Substitutions in a minibinder against a hydrogenase maturation protease

The target was a hydrogenase maturation protease from Acidiferrobacter.

Target sequence: MESDAAEVDARSRPAEGRVVVLGLGNILQKDDGVGIHALRWLGADQGLAQTAHFVDGGTASFTLLETIESTESLIVLDAVVFDGRAGDVRVFEGADMDRLLSRRQAGSVHEVSLSEVLDMARLCDGLPVRRALIGVRPGEVSWGDTLSAPAHAALPRVGAEVRRLLRGWCNGSV

Starting minibinder: SRRVRELSQMHADKVAEFREYLGRLKAKGSATGAEARRLVSIFRQAQSLSEQWKAEIERVRRAQ

Predicted complex (target, then binder):
């Protein structure tokens, strides 16, 4: 039983064995791109490249469903407006992430939101059992391809939170 | 162009249909296998219309 389950898991589900780190945002709108910038910054970390799969999700789209359903562990990196200062970092785990996204659920008439894709994944039994959103409070959202100084300074803290989640989820110390 | 506007409207209508059905299933709190397949089907139809809409925009742009 266990050897058959481990063999099937190793053979048929390489993506399910790795945490997916999904970066979201618009890199042409300064701090709205912080999730993508953080994703890219973390991708240079040799230790994380062995334990996580980094996906550039852009501004979210219909194509995210497959990525989300392919893993049991999902970390989303995004700009999030909350009380605080530009560059502040907050982590929304599990149901906290779900509640945050339900308040942000305004998709356009031509685009679905991450919240809508996750709701669909839940109804289809594909929602990652371990999930978190790491939000960076944006300071400047306007045309430009660079982060504001506070948002840029937040990247090490985002990395620390990713490492903490990976350690807790992989070692059972959650 | 007229075709671009038609595809844009068809896409928006399908997204609205997706949202309506998703909302019903969320309010119910669960989905049967058939309901989940229908939700995915509506989602994929919206995706297909998005792709067609974007392709038509590009075709028109290349033509002029």
């Amino acid at each position: 039983m266990e050897s058959d389950a481990a063999e099937v898991d190793a053979r048929s589900r390489p993506a399910e064995g790795r945490v997916v780190v999904l970066g979201l945002g618009n890199i042409l709108q300064k701090d709205d791109g912080v999730g993508i910038h953080a994703l890219r910054w973390l991708g240079a970390d040799q230790g994380l490249a062995q334990t996580a799969h980094f996906v550039d999700g852009g501004t979210a789209s219909f194509t995210l469903l497959e990525t989300i359903e392919s893993t049991e562990s999902l970390i989303v990196l995004d700009a999030v407006v909350f009380d605080g200062r530009a560059g502040d970092v907050r982590v929304f785990e599990g149901a906290d992430m779900d509640r945050l996204l339900s308040r942000r659920q305004a998709g356009s008439v031509h685009e679905v939101s991450l919240s809508e894709v996750l709701d669909m994944a839940r109804l289809c039994d594909g929602l990652p059992v371990r999930r978190a959103l790491i939000g960076v409070r944006p300071g400047e959202v306007s045309w430009g391809d660079t982060l504001s100084a506070p948002a840029h300074a937040a990247l090490p803290r985002v990395g620390a939170e990713v490492r903490r989640l990976l350690r807790g989820w992989c070692n059972g110390s959650v | 162009s007229r075709r671009v506007r038609e595809l844009s409207q068809m896409h928006a209508d399908k997204v609205a249909e997706f949202r309506e059905y998703l909302g019903r299933l969320k309010a119910k709190g669960s989905a049967t296998g058939a309901e989940a397949r229908r939700l995915v089907s509506i989602f994929r139809q919206a995706q297909s219309l998005s792709e067609q809409w974007k392709a038509e925009i590009e075709r028109v742009r290349r033509a002029q």

All structures and effects described here were predicted by computation and judged at the binding interface, not measured.

The first design carried F18W and V40R, and the predicted effect was positive. In the binder's first helix, F18 had rested against target V112 and M120; the larger tryptophan kept both and also reached target E116. In the second helix, V40 had only grazed target M120 and C124, whereas arginine lay against them and formed a salt bridge with target E69. Arginine can cover a greasy surface with its stem while pairing its charged tip with an acid. Either substitution could have supplied the gain, and both were carried into the template, the best design so far, on which new ones were built.

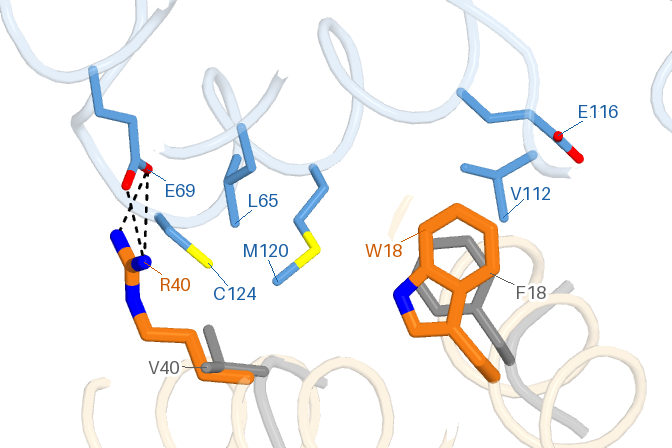
F18W and V40R near target L65, E69, V112, E116, M120 and C124, with old side chains in gray, new ones in orange and target residues in blue. The close-ups each come from a single predicted structure, whose polar contacts are dashed; the text counts only contacts that most of the models share.

With V15Y and R19N in the first helix, the binder was less likely to bind, by the model. Tyrosine made fuller contact than valine with target S108 and V109, reached V112 and hydrogen-bonded to E116. Asparagine, however, offered only a hydrogen bond to target E116, where R19 had formed a salt bridge and also bonded to the backbone of target S108 and E111. Binder S8 and A12 lost contacts with target H110 as well. These losses probably outweighed what tyrosine added, and the template was kept.

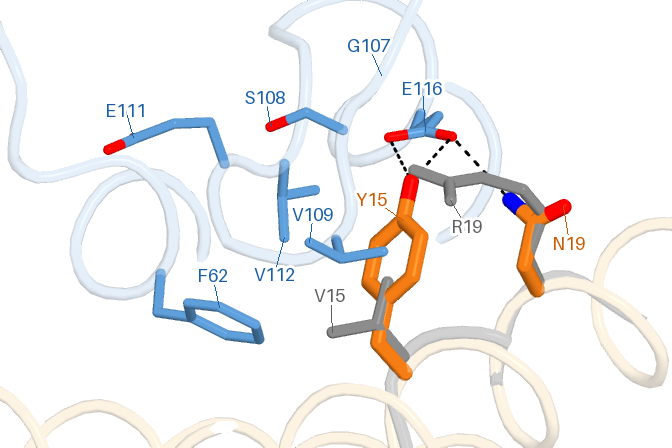
V15Y and R19N beside target F62, G107, S108, V109, E111, V112 and E116.

Combining S30G and Q47K left the prediction essentially unchanged. Position 30, in the binder's loop, only brushed target L123 as either serine or glycine. Lysine at 47 leaned on target F62 as glutamine had, presumably through a similar hydrocarbon stem, and its charge found no partner. Neither was adopted.

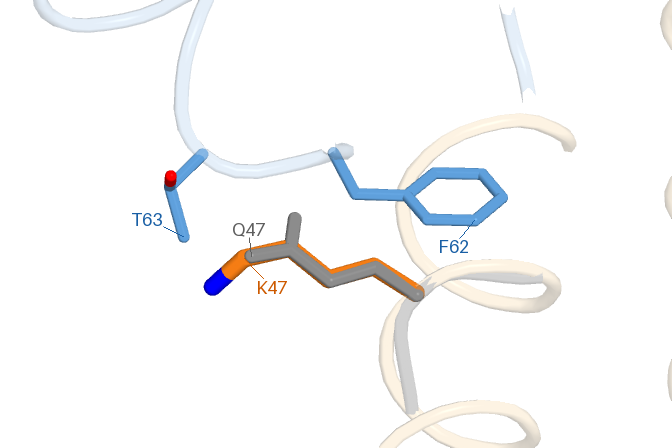
Q47K next to target F62 and T63.

A12K together with L39K had a strongly negative predicted effect. Binder A12 had sat against target H110, and L39 against target M120. The model could not place the altered binder with confidence, so there were no new contacts to interpret. Burying a charge beside methionine would plausibly be costly, but either lysine could have been responsible, and both were discarded.

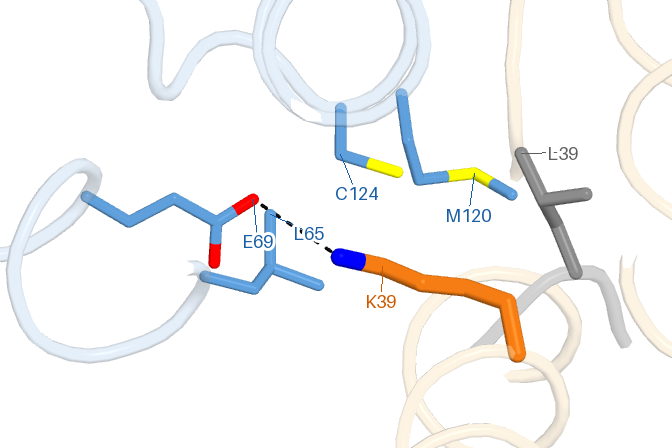
L39K with target L65, E69, M120 and C124.

The design bearing L22V and F43L was much less likely to bind, by the model. Binder L22 had spanned target E116, D119 and M120, while the shorter valine just skimmed D119 and L123. Leucine at 43 still met target F62, L65 and M120, though with less surface than an aromatic ring. Binder S8 and A12 again lost contacts with target H110. Shrinking side chains on both helices probably loosened the fit, and the template stayed as it was.

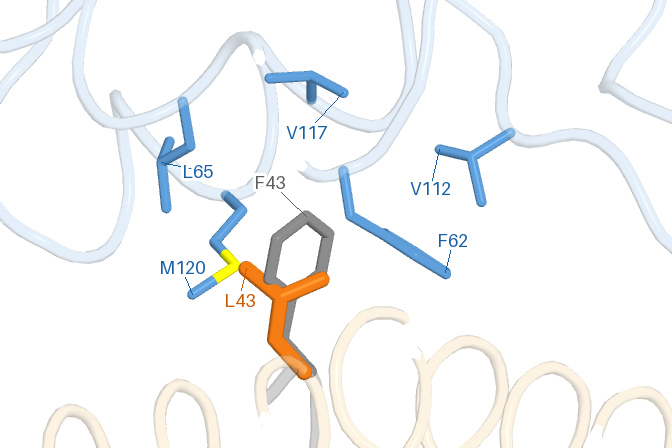
F43L among target F62, L65, V112, V117 and M120.

For H11L and Q47F, the predicted effect was positive. Binder H11 had touched target F62 and H110, and leucine retained only H110. At 47, phenylalanine kept glutamine's contact with target F62 and extended to T63. Binder V15 and R19 gained contacts with target V109 and A106, respectively, while A12 eased away from H110. Both substitutions put nonpolar groups near target rings, where they probably cost less to bury than the polar originals. Their separate shares were unknown, and both joined the template.

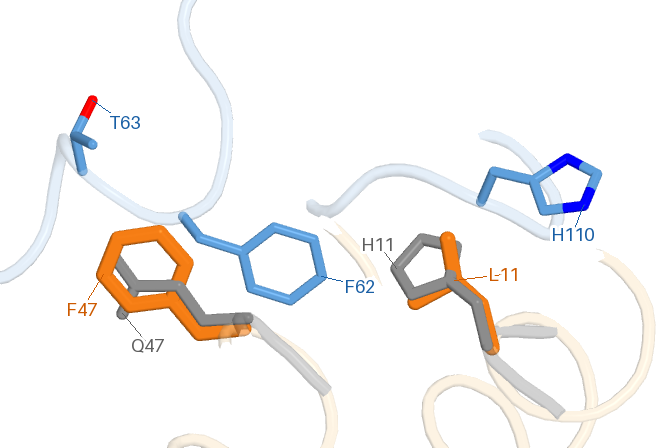
H11L and Q47F beside target F62, T63 and H110.

Introducing R19Y and G29E made binding less likely, by the model. Binder R19 had been hydrogen-bonding to the backbone of target G107, S108 and E111 while pairing with the charge of E116. Tyrosine kept the bond to E111 and lay against E116, but could not replace a positively charged group with several hydrogen-bond donors. Loop position 29 remained at the fringe of target L123, so the loss of arginine was the likelier cause. The design was set aside.

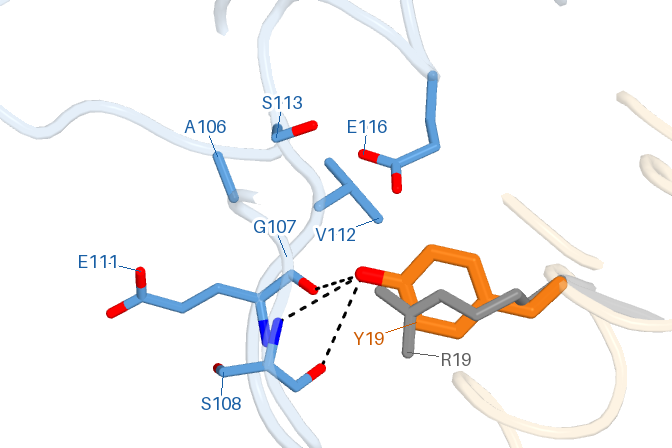
R19Y with target A106, G107, S108, E111, V112, S113 and E116.

The pair A12E and A36I was about neutral in the prediction. Glutamate settled against target V109, which alanine had scarcely reached, and isoleucine met target C124 just as A36 had. Binder R19 and A31 lost contacts with target A106 and L123, respectively. Both positions apparently had room for these larger residues, but with no net benefit the template kept its alanines.

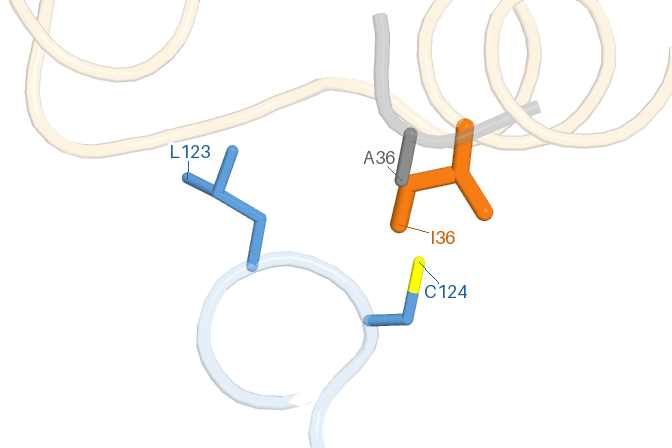
A36I near target L123 and C124.

A negative predicted effect followed from K26R and L39H. Arginine preserved the salt bridge from binder position 26 to target D119 but lost lysine's close packing there. Histidine at 39 touched target L65 as well as M120, placing a polar ring on a hydrophobic surface that probably suited leucine better. Nearby, binder L25 shifted from target L123 to M120, and A31 traded its packing against L123 for a backbone hydrogen bond and contact with C124. Neither substitution was retained.

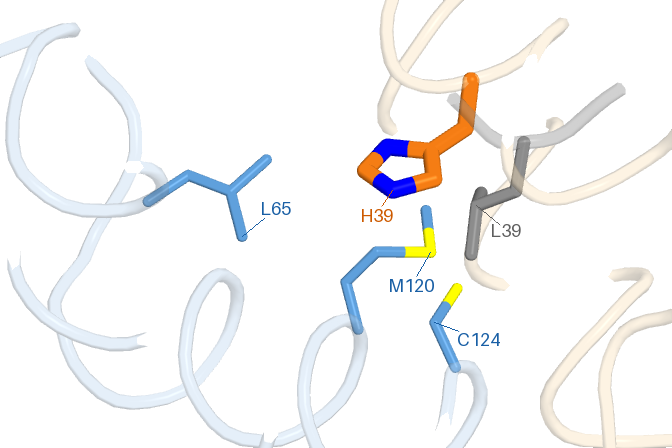
L39H beside target L65, M120 and C124.

A36V with F43V left the binder far less likely to bind, by the model. Valine at 36 maintained the contact with target C124. Binder F43 had filled the space among target F62, L65, V112 and M120, and valine no longer reached V112. Binder L22 also lost target D119. Since the larger isoleucine had been tolerated at 36, the more plausible cause was a hollow left by removing the ring at 43. The template was unchanged.

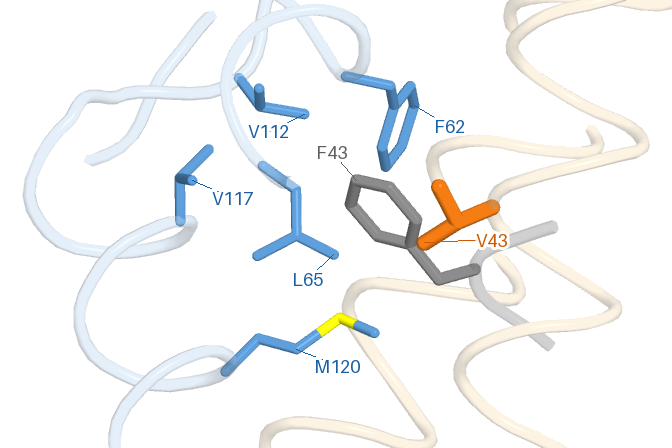
F43V among target F62, L65, V112, V117 and M120.

When R40L and S50L were made in the second helix, the predicted effect was negative. Leucine at 40 still covered target M120 and C124 but could not form the salt bridge with E69. Leucine at 50 touched target F62, as serine had, and gained no new partner. This suggested that the charge of R40 mattered in addition to its stem, although a cost from S50L could not be excluded. Both were dropped.

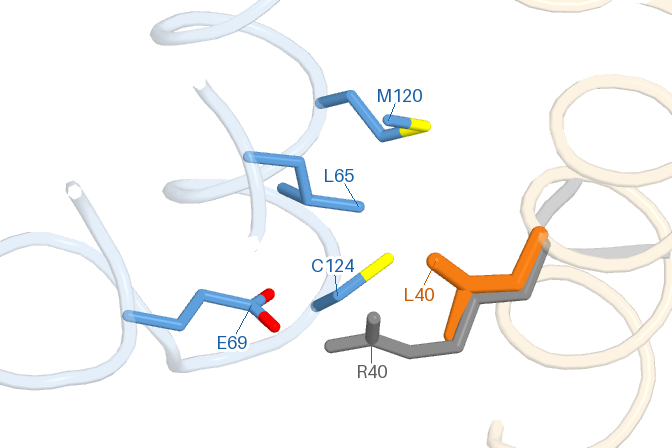
R40L with target L65, E69, M120 and C124.

By the model, L11A and A46Y made binding much less likely. Alanine at 11 lost leucine's contact with target H110 and had no stable replacement. Binder A46 had fitted against target F62; tyrosine instead reached V112 and hydrogen-bonded to the backbone of H110. Binder V15, R19 and R40 lost packing against target V109, A106 and M120, respectively. The bulky ring may have disturbed the seating of the helices, compounding the loss at 11, and the design was not kept.

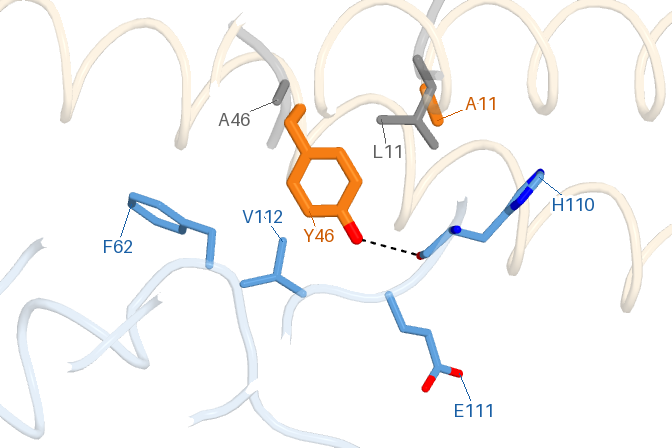
A46Y and L11A near target F62, H110, E111 and V112.

The predicted effect of A12F and A46P was also strongly negative. Phenylalanine made firmer contact than alanine with target V109, and proline remained beside target F62, but binder V15 and R19 again lost target V109 and A106. Proline lacks the backbone hydrogen needed within a helix and may have distorted the second one, though crowding at 12 was also possible. The template stood.

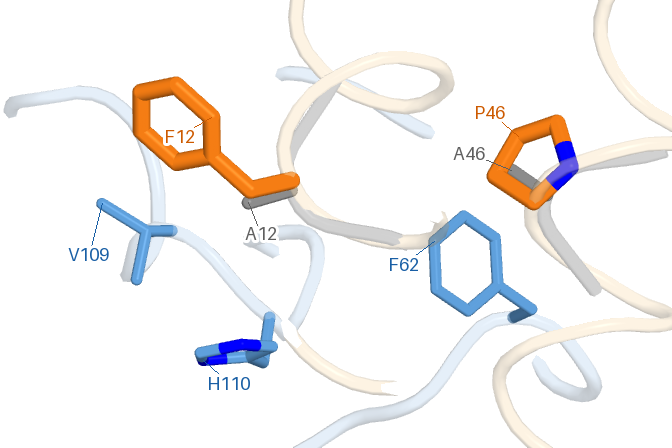
A12F and A46P beside target F62, V109 and H110.

Pairing L39K with W53S gave a design far less likely to bind, by the model. Lysine formed a salt bridge with target E69 and touched L65 and C124 as well as M120, but it brought a charge into a largely nonpolar patch, and binder L25 and A31 shifted around target L123. Serine at 53 gave up tryptophan's contact with target H110. The new salt bridge evidently did not make up for one or both of these changes, and neither substitution went forward.

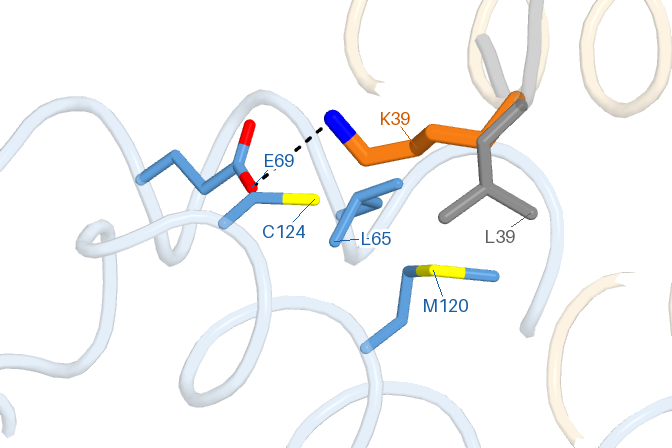
L39K with target L65, E69, M120 and C124, the old binder laid onto the new pose.

A12L and A46V produced a large negative effect in the prediction. Leucine lay against target V109 and H110, and valine kept alanine's contact with target F62, yet binder V15 and R19 once more lost target V109 and A106. Those small changes hardly explained the size of the drop. Valine is branched and favors helices less than alanine, and the recurring pattern hinted that position 46 had little spare room, although A12L might have contributed. The template was retained.

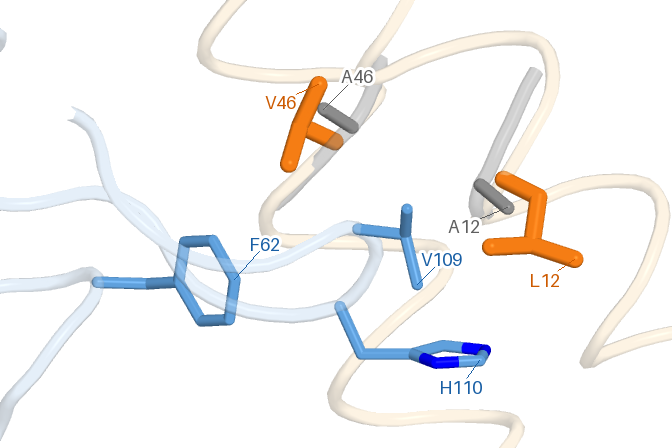
A12L and A46V near target F62, V109 and H110.

With A36K and F43V, the model again made the binder much less likely to bind. Lysine stayed against target C124 and added a salt bridge to D125. Valine at 43 lost target V112 as before, and binder L25 and A31 lost target L123. A similar drop with different substitutions at 36 pointed to F43V as the common cause, and the design was rejected.

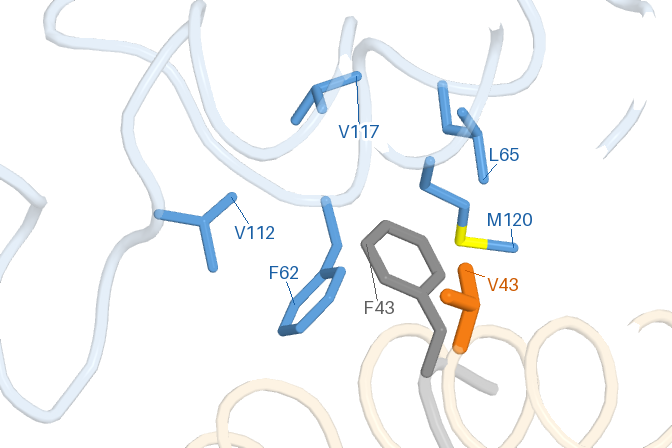
F43V amid target F62, L65, V112, V117 and M120.

For S8Q and F43L, the predicted effect was negative. Glutamine rested against target H110 but lacked the hydrogen bonds that S8 had made with it. Leucine at 43 reached the same target residues as phenylalanine, while binder R19, L22 and L25 lost packing against target A106, D119 and L123, respectively. Leucine may have filled the site better than valine but less well than the ring; its cost could not be separated from that of S8Q. Neither was kept.

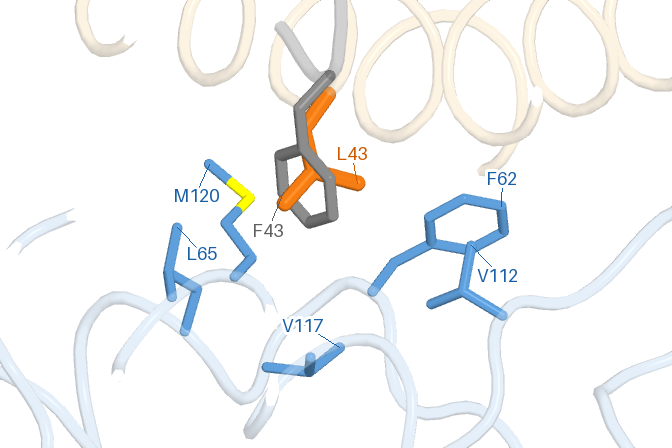
F43L surrounded by target F62, L65, V112, V117 and M120.

The best design overall carried H11L, F18W, V40R and Q47F. By the model, it was far more likely to bind than the starting minibinder, and its interface was predicted with confidence.

Final minibinder: SRRVRELSQMLADKVAEWREYLGRLKAKGSATGAEARRLRSIFRQAFSLSEQWKAEIERVRRAQ

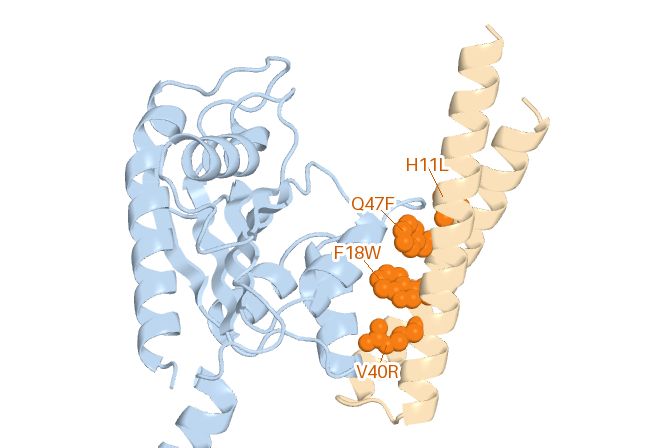
The whole final complex, with the target in pale blue, the binder in pale orange and side chains that differ from the start as orange spheres.

The predictions favored a binder that covered the hydrophobic surface of target F62, L65, V112 and M120 with aromatic side chains at 18, 43 and 47 and leucines at 22 and 39, leaving a small alanine at 46 against F62. Around that surface, they favored positive residues matched to target acids: R40 to E69, K26 to D119, and R19 to E116 and the adjoining loop backbone. Target H110 was engaged by the hydrogen bonds of binder S8 and the nonpolar surfaces of L11 and W53.

Because substitutions came in pairs, the firmest lessons were those that recurred. The predictions disfavored every design that shrank F43, replaced R19, put a polar or charged residue at 39, or exchanged A46 for something larger or helix-breaking. Extra hydrogen bonds and salt bridges did not rescue those designs.